**Biochemist:** The target is the HTH-type transcriptional repressor yvoA.

Target sequence: MFSLRLQGGIPLSEQLEARIAELIIGGEMAENEKLPAVREVAKALTINPNTVQKTYRQLEQRGLIYSLPGKGSYVAERSQYSSAVLEKATEEFCKAVEDGVKSGLTGEMMKAAVDAVINKEGKV

Starting nanobody, numbered sequentially along the chain: EVQLVESGGGLVQPGGSLTLSCAASGFTFSNKNMAWYRQAPGKKRELVAGITSDGMTHYMDSVKGRFTISRDNAKNSVYLQMNSLRAEDTAVYYCATALNDDDDDDDEDNALWGQGTLVTVSS

The two are predicted to dock like this:
């Protein structure tokens, strides 16, 4: 079952969606793995089932899960969602680059930072 | 008024082909996932194939490569093309969807079902 610390001021469905997306993209949930039923998640987290339903709908719209009538919801295959994941990651990266430029980072500084991060991730 | 109506069933010889259709009415079809199920005499109803609103397809192992599910949102219809039919494919075929957001999506009793169309594969 999903583990979630809820924060006020942020919609519950957005918090739950972010957590489930992390598990899927990070590989902690396998391709075609069945997600828990909406009512089971709602009971475990003590939240309104409509919130869980909205979360699952949002994940499906992103291509991260698929639902089959009568059988429930499943993790999509990586080939189905990898382009959407890359698009979002690229947008976030570009935003960080823009902020860096505004703060005085040069292109050389940013390239060096990218290389440093990649070398750490590549060695692990 | 909300309904699913299957058609296209009939008697066919082994190795033959048949196309089932399911017409939907009374709800917004284009954003609903659809599935075909079948029930042979004395057996549980089983999933045959599913198709999401964005066209992703899924098949039970025994029909992969022989059956193709497709949808036409302009006609509010879902189709099952069945090729290389076998006697074991004999069943009543049902179209299904989940309409209510508060339905438990892994409970077949909460899905909307058609009345079914009979497929008989016999020599």

**Structural biologist:** The structures are computed, and every effect on binding is a prediction rather than a measurement.

**Biochemist:** How does the D101T variant compare with the starting design in affinity?

**Structural biologist:** It is predicted to outperform the start and becomes the reference, the design that further changes build on. In CDR3, Asp101 forms a salt bridge with the target's Arg57 and a backbone hydrogen bond to its Gln53. Threonine keeps only the hydrogen bond, so the contacts don't explain the gain. Removing a charge from this very acidic loop may ease repulsion within it.

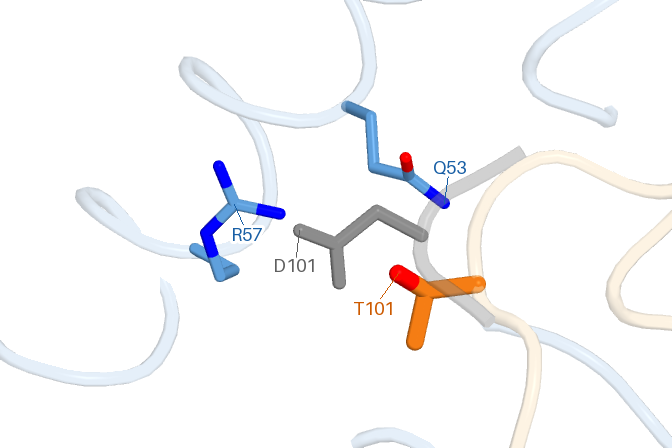
D101T, with the old side chain in gray, the new one in orange, and target residues Gln53 and Arg57 in blue. Only one of the repeated predictions is pictured each time, with dashes for its possible hydrogen bonds; the description keeps to bonds found in a majority of the models.

**Biochemist:** Does T52L hurt or help binding?

**Structural biologist:** It hurts, in the prediction, so Thr52 stays. This CDR2 threonine rests against the target's Tyr66, whereas the leucine variant cannot be placed reliably on the target. The longer side chain may not fit there.

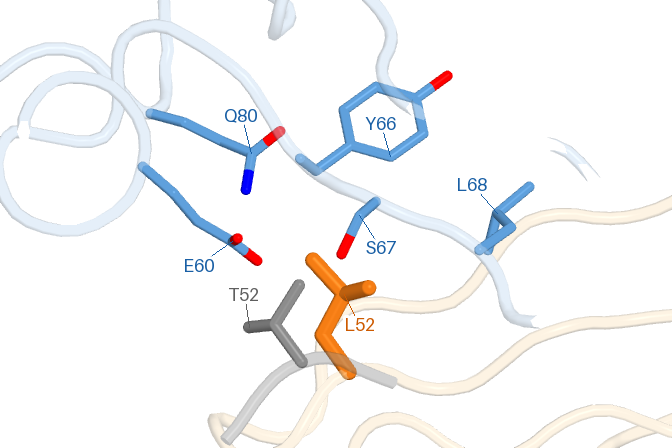
T52L with target residues Glu60, Tyr66, Ser67, Leu68 and Gln80.

**Biochemist:** Is H58Q favourable or unfavourable?

**Structural biologist:** Strongly unfavourable, as modelled, and it is dropped. His58 in CDR2 hydrogen-bonds to the target's Tyr66 and packs against both that ring and Leu68. With glutamine, no trustworthy binding arrangement emerges, suggesting that hydrogen-bonding ability alone cannot replace histidine's flat ring.

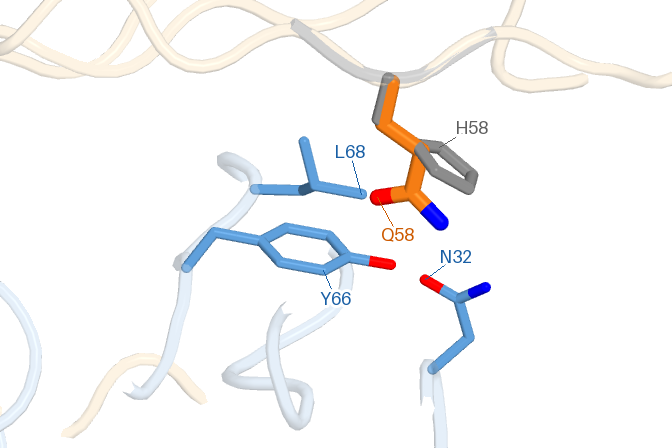
H58Q laid onto the earlier design's pose, with target residues Asn32, Tyr66 and Leu68.

**Biochemist:** How does H58Y compare with the reference?

**Structural biologist:** Its predicted affinity falls far short, so His58 remains. Tyrosine offers a ring and a polar group, yet the binder's placement again becomes uncertain. It may be too long for the spot histidine occupies against the target's Tyr66 and Leu68.

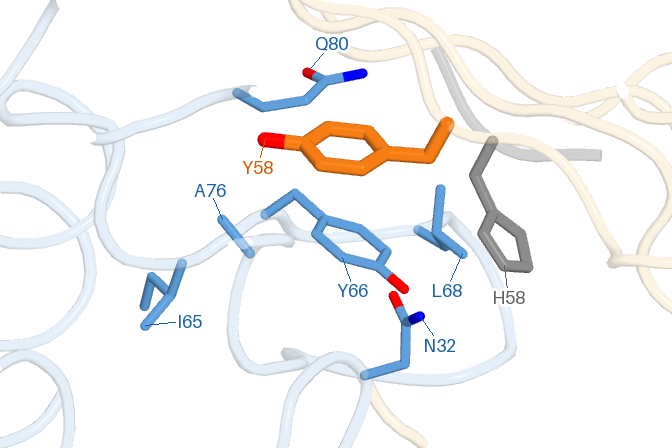
H58Y with target residues including Tyr66, Leu68, Ala76 and Gln80.

**Biochemist:** Say whether A111L hurts or helps.

**Structural biologist:** It is expected to help, and it joins D101T in the reference. Ala111 in CDR3 has no lasting contact with the target, while leucine reaches the target's loop at Pro69 and Gly70. The binder's framework Leu47 also picks up contact with target Lys71. Proline's ring and glycine's exposed backbone plausibly make a good surface for a larger nonpolar side chain to cover.

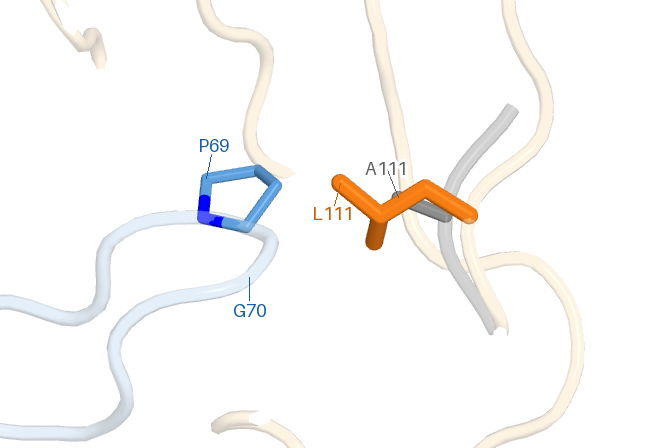
A111L with target residues Pro69 and Gly70.

**Biochemist:** Is H58I favourable for binding, or unfavourable?

**Structural biologist:** Unfavourable, by prediction, and the reference stands. Isoleucine still lies against the target's Tyr66 and Leu68 but cannot make histidine's hydrogen bond to Tyr66. Elsewhere, binder Met56 loses contact with target Gly63, and binder Asp105 loses a backbone hydrogen bond with target Lys71. Taken with glutamine and tyrosine, this suggests the site favours histidine's particular combination of shape and polarity.

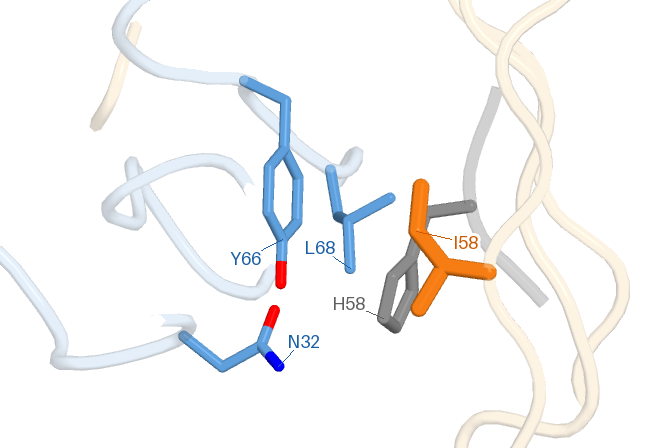
H58I with target residues Asn32, Tyr66 and Leu68.

**Biochemist:** How does T52K measure up in affinity?

**Structural biologist:** It is computed to fall far below the reference and is set aside. In the current reference, Thr52 sits against the target's Glu60 and Tyr66. Lysine could in principle pair with that glutamate, but the variant has no dependable bound arrangement. Since leucine also does poorly, I infer that this position needs a short side chain.

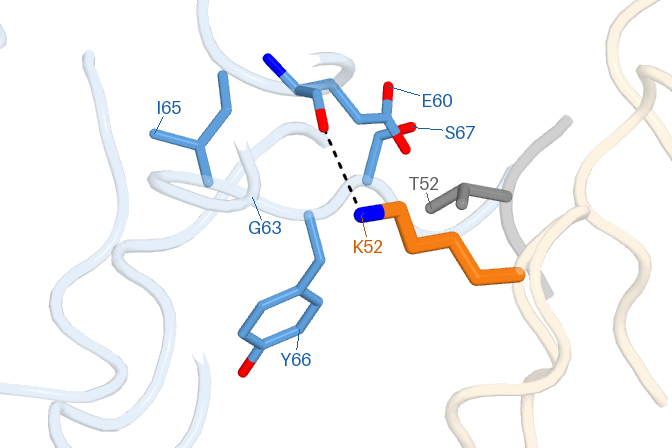
T52K with target residues including Glu60, Tyr66 and Ser67.

**Biochemist:** Does M56Y help or hurt?

**Structural biologist:** It helps predicted binding and is carried forward. Met56 in CDR2 touches the target's Gly63 and Tyr66. Tyrosine gives up Gly63, keeps Tyr66, extends to Ala76 and Gln80, and hydrogen-bonds to the backbone of the target's Glu77. A rigid ring tipped with a hydroxyl seems well suited to a patch offering both packing surface and an accessible backbone.

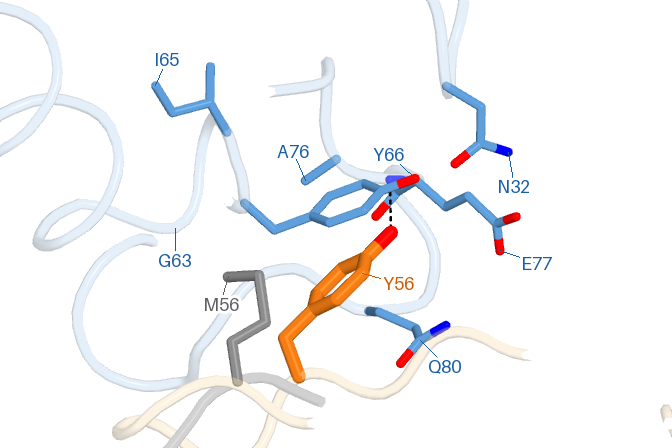
M56Y with target residues including Gly63, Tyr66, Ala76, Glu77 and Gln80.

**Biochemist:** State whether D104F is favourable or unfavourable.

**Structural biologist:** Neither; it looks neutral in the prediction, so Asp104 stays. This CDR3 aspartate contacts the target's Val38. Phenylalanine keeps that contact and spreads across the target's Gln53, Tyr56, Arg57 and Ser67. Binder Asp102 also gains a hydrogen bond to target Gln53, and binder Asp103 settles against target Leu68 and Pro69. The broader interface brings no clear advantage, and the contacts don't show why.

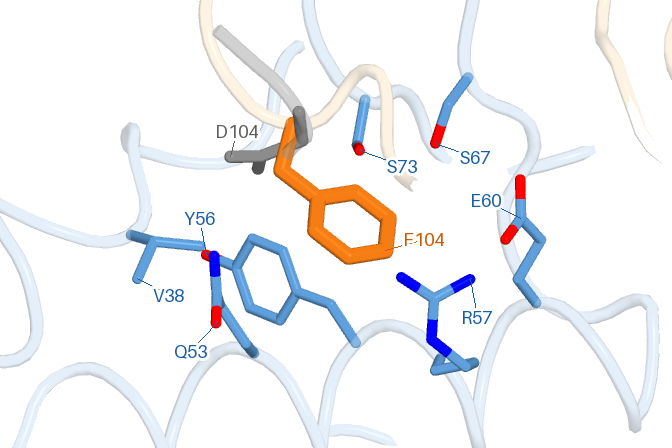
D104F with target residues including Val38, Gln53, Tyr56, Arg57 and Ser67.

**Biochemist:** Where does E108L stand against the reference?

**Structural biologist:** It falls short in modelled affinity and is not kept. Glu108 in CDR3 lies against the target's Gly70 and forms a salt bridge with its Lys71; leucine only grazes Gly70. The neighbours rearrange too. Binder Asp106 switches its salt bridge from target Lys34 to Lys71 and gains a backbone hydrogen bond with Gly70, while binder Asp105 comes against Lys34. The binder's Tyr37 and Asp106 both lose their packing against Lys71. Apparently the new contacts do not make up for those lost around that lysine.

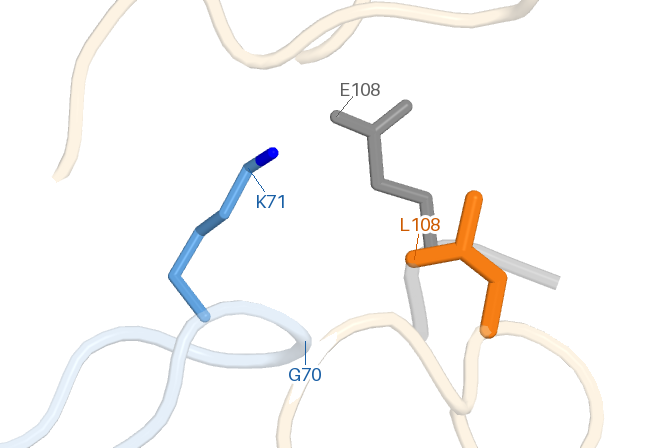
E108L with target residues Gly70 and Lys71.

**Biochemist:** Does Y56I hurt or help the binder?

**Structural biologist:** It is predicted to hurt, so the binder keeps Tyr56. Isoleucine retains only the contact with the target's Gln80, losing Tyr66, Ala76 and the hydrogen bond to the Glu77 backbone. It has no hydroxyl and probably lacks the reach to span this patch.

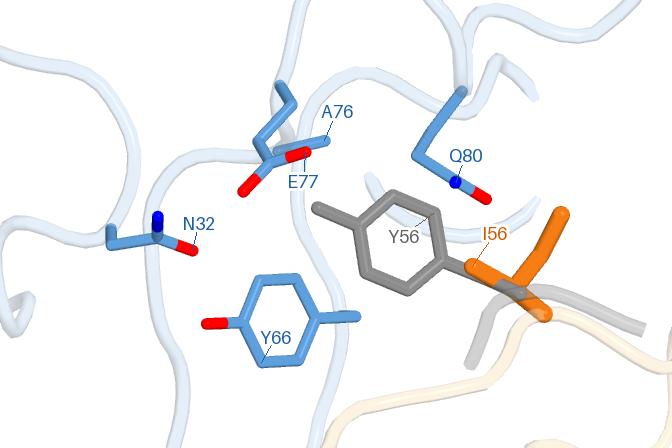
Y56I with target residues Asn32, Tyr66, Ala76, Glu77 and Gln80.

**Biochemist:** Would you call G50N favourable or unfavourable?

**Structural biologist:** Very unfavourable, as computed, and Gly50 stays. This CDR2 glycine only brushes the target's Leu68, yet with asparagine the complex has no reliable geometry. A residue that makes little contact may matter because it leaves room, either for the target or for neighbouring binder side chains.

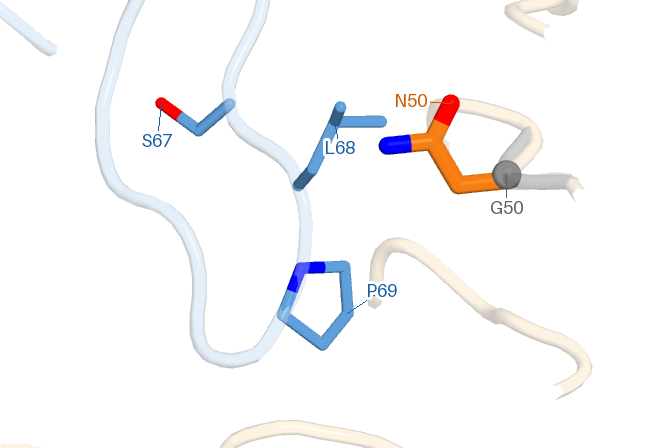
G50N laid onto the earlier design's pose, with target residues Ser67, Leu68 and Pro69.

**Biochemist:** How does the D54T variant compare in affinity?

**Structural biologist:** It is predicted to outperform the reference and takes its place. Asp54 in CDR2 makes only glancing contact with the target's Glu60 and Gln61, whereas threonine packs against Gln61 on that helix. The benefit may come from the closer fit, from removing a negative charge near Glu60, or from both.

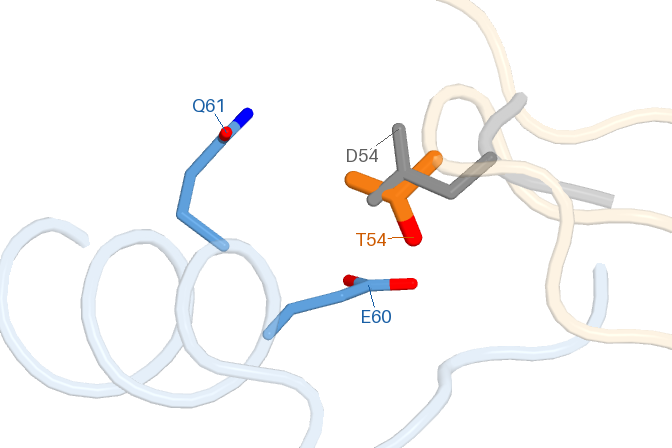
D54T with target residues Glu60 and Gln61.

**Biochemist:** Say whether G50W helps or hurts.

**Structural biologist:** It hurts predicted binding severely, and the reference is unchanged. Glycine's light touch on the target's Leu68 gives way to a complex that cannot be modelled with confidence. Polar asparagine and bulky aromatic tryptophan fare alike here, which points to a shortage of space.

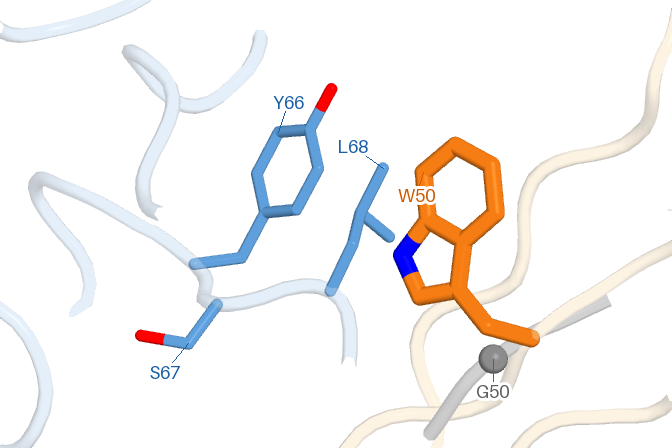
G50W with target residues Tyr66, Ser67 and Leu68.

**Biochemist:** Is Y56R favourable or unfavourable?

**Structural biologist:** Strongly unfavourable in the prediction, so it is discarded. Arginine touches and hydrogen-bonds to the target's Gln80 but gives up tyrosine's contacts with Tyr66, Ala76 and Glu77. Target Tyr66 also loses its packing with binder Thr52 and its hydrogen bond with binder His58. That wider loosening of CDR2 may explain the size of the drop.

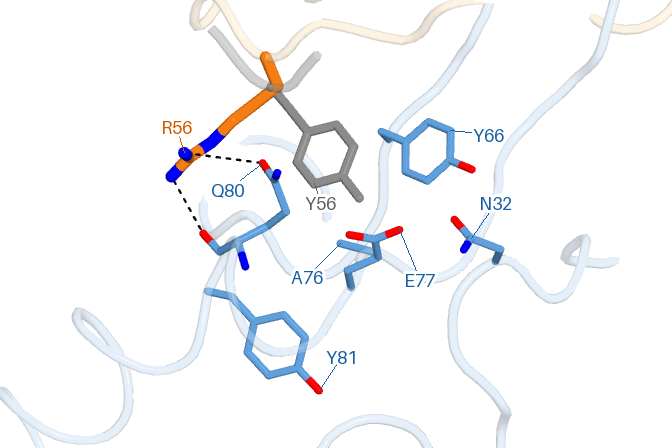
Y56R with target residues including Tyr66, Ala76, Glu77 and Gln80.

**Biochemist:** How does Y56I compare now that the reference carries D54T?

**Structural biologist:** It again falls short in predicted affinity, and the binder's Tyr56 stays. This time isoleucine contacts the target's Gly63, Tyr66 and Gln80. Both isoleucine variants miss Ala76 and the hydrogen bond to the Glu77 backbone, as do methionine and arginine, so those interactions probably underlie tyrosine's advantage.

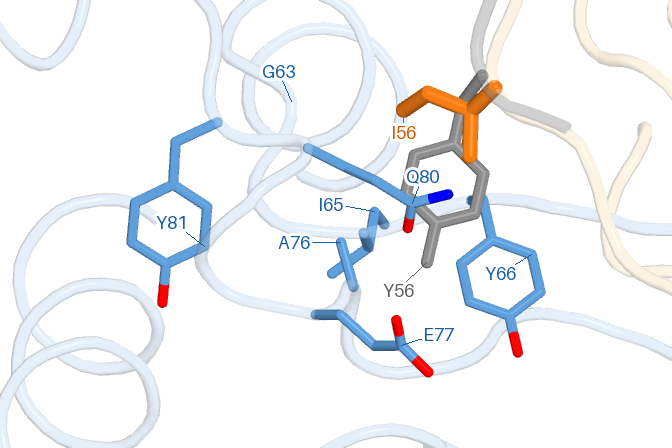
Y56I with target residues including Gly63, Tyr66, Ala76, Glu77 and Gln80.

**Biochemist:** Which design comes out best overall?

**Structural biologist:** The one carrying D54T/M56Y/D101T/A111L. It is predicted to bind far better than the start, and its interface is modelled with confidence.

Final sequence: EVQLVESGGGLVQPGGSLTLSCAASGFTFSNKNMAWYRQAPGKKRELVAGITSTGYTHYMDSVKGRFTISRDNAKNSVYLQMNSLRAEDTAVYYCATALNTDDDDDDEDNLLWGQGTLVTVSS

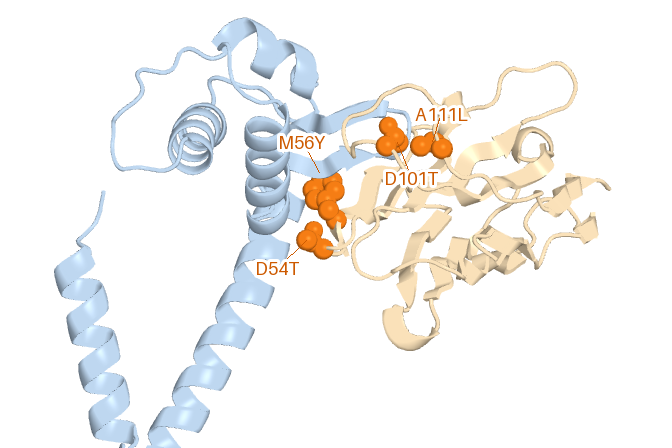
The whole final complex, with the target in pale blue, the binder in pale orange, and side chains that differ from the start as orange spheres.

**Biochemist:** What does this target want from a binder?

**Structural biologist:** The predictions favour a closely fitted CDR2 around the target's Tyr66 and Leu68. On the binder, that means histidine at 58 for packing and a hydrogen bond, tyrosine at 56 to reach the target's Ala76 and Glu77 backbone, compact threonine at 52, and glycine at 50. At 54, near the target's Glu60 and Gln61, neutral threonine is preferred to aspartate.

They also favour covering the target's loop from Pro69 to Lys71, with nonpolar leucine at binder position 111 and glutamate at 108 to pair with the lysine. The binder's Asn33, Ala35, Tyr37 and Leu47 contact this loop too, with Asn33 also hydrogen-bonding to target Glu60 and the Ser67 backbone, though no variant tests them.

The predictions argue against larger side chains at 50 and 52, replacing the rings at 56 and 58, and trading the charge at 108 for leucine. Nor do they reward every contact: threonine is favoured at 101 despite a lost salt bridge, while phenylalanine at 104 touches more of the target with no expected gain in binding.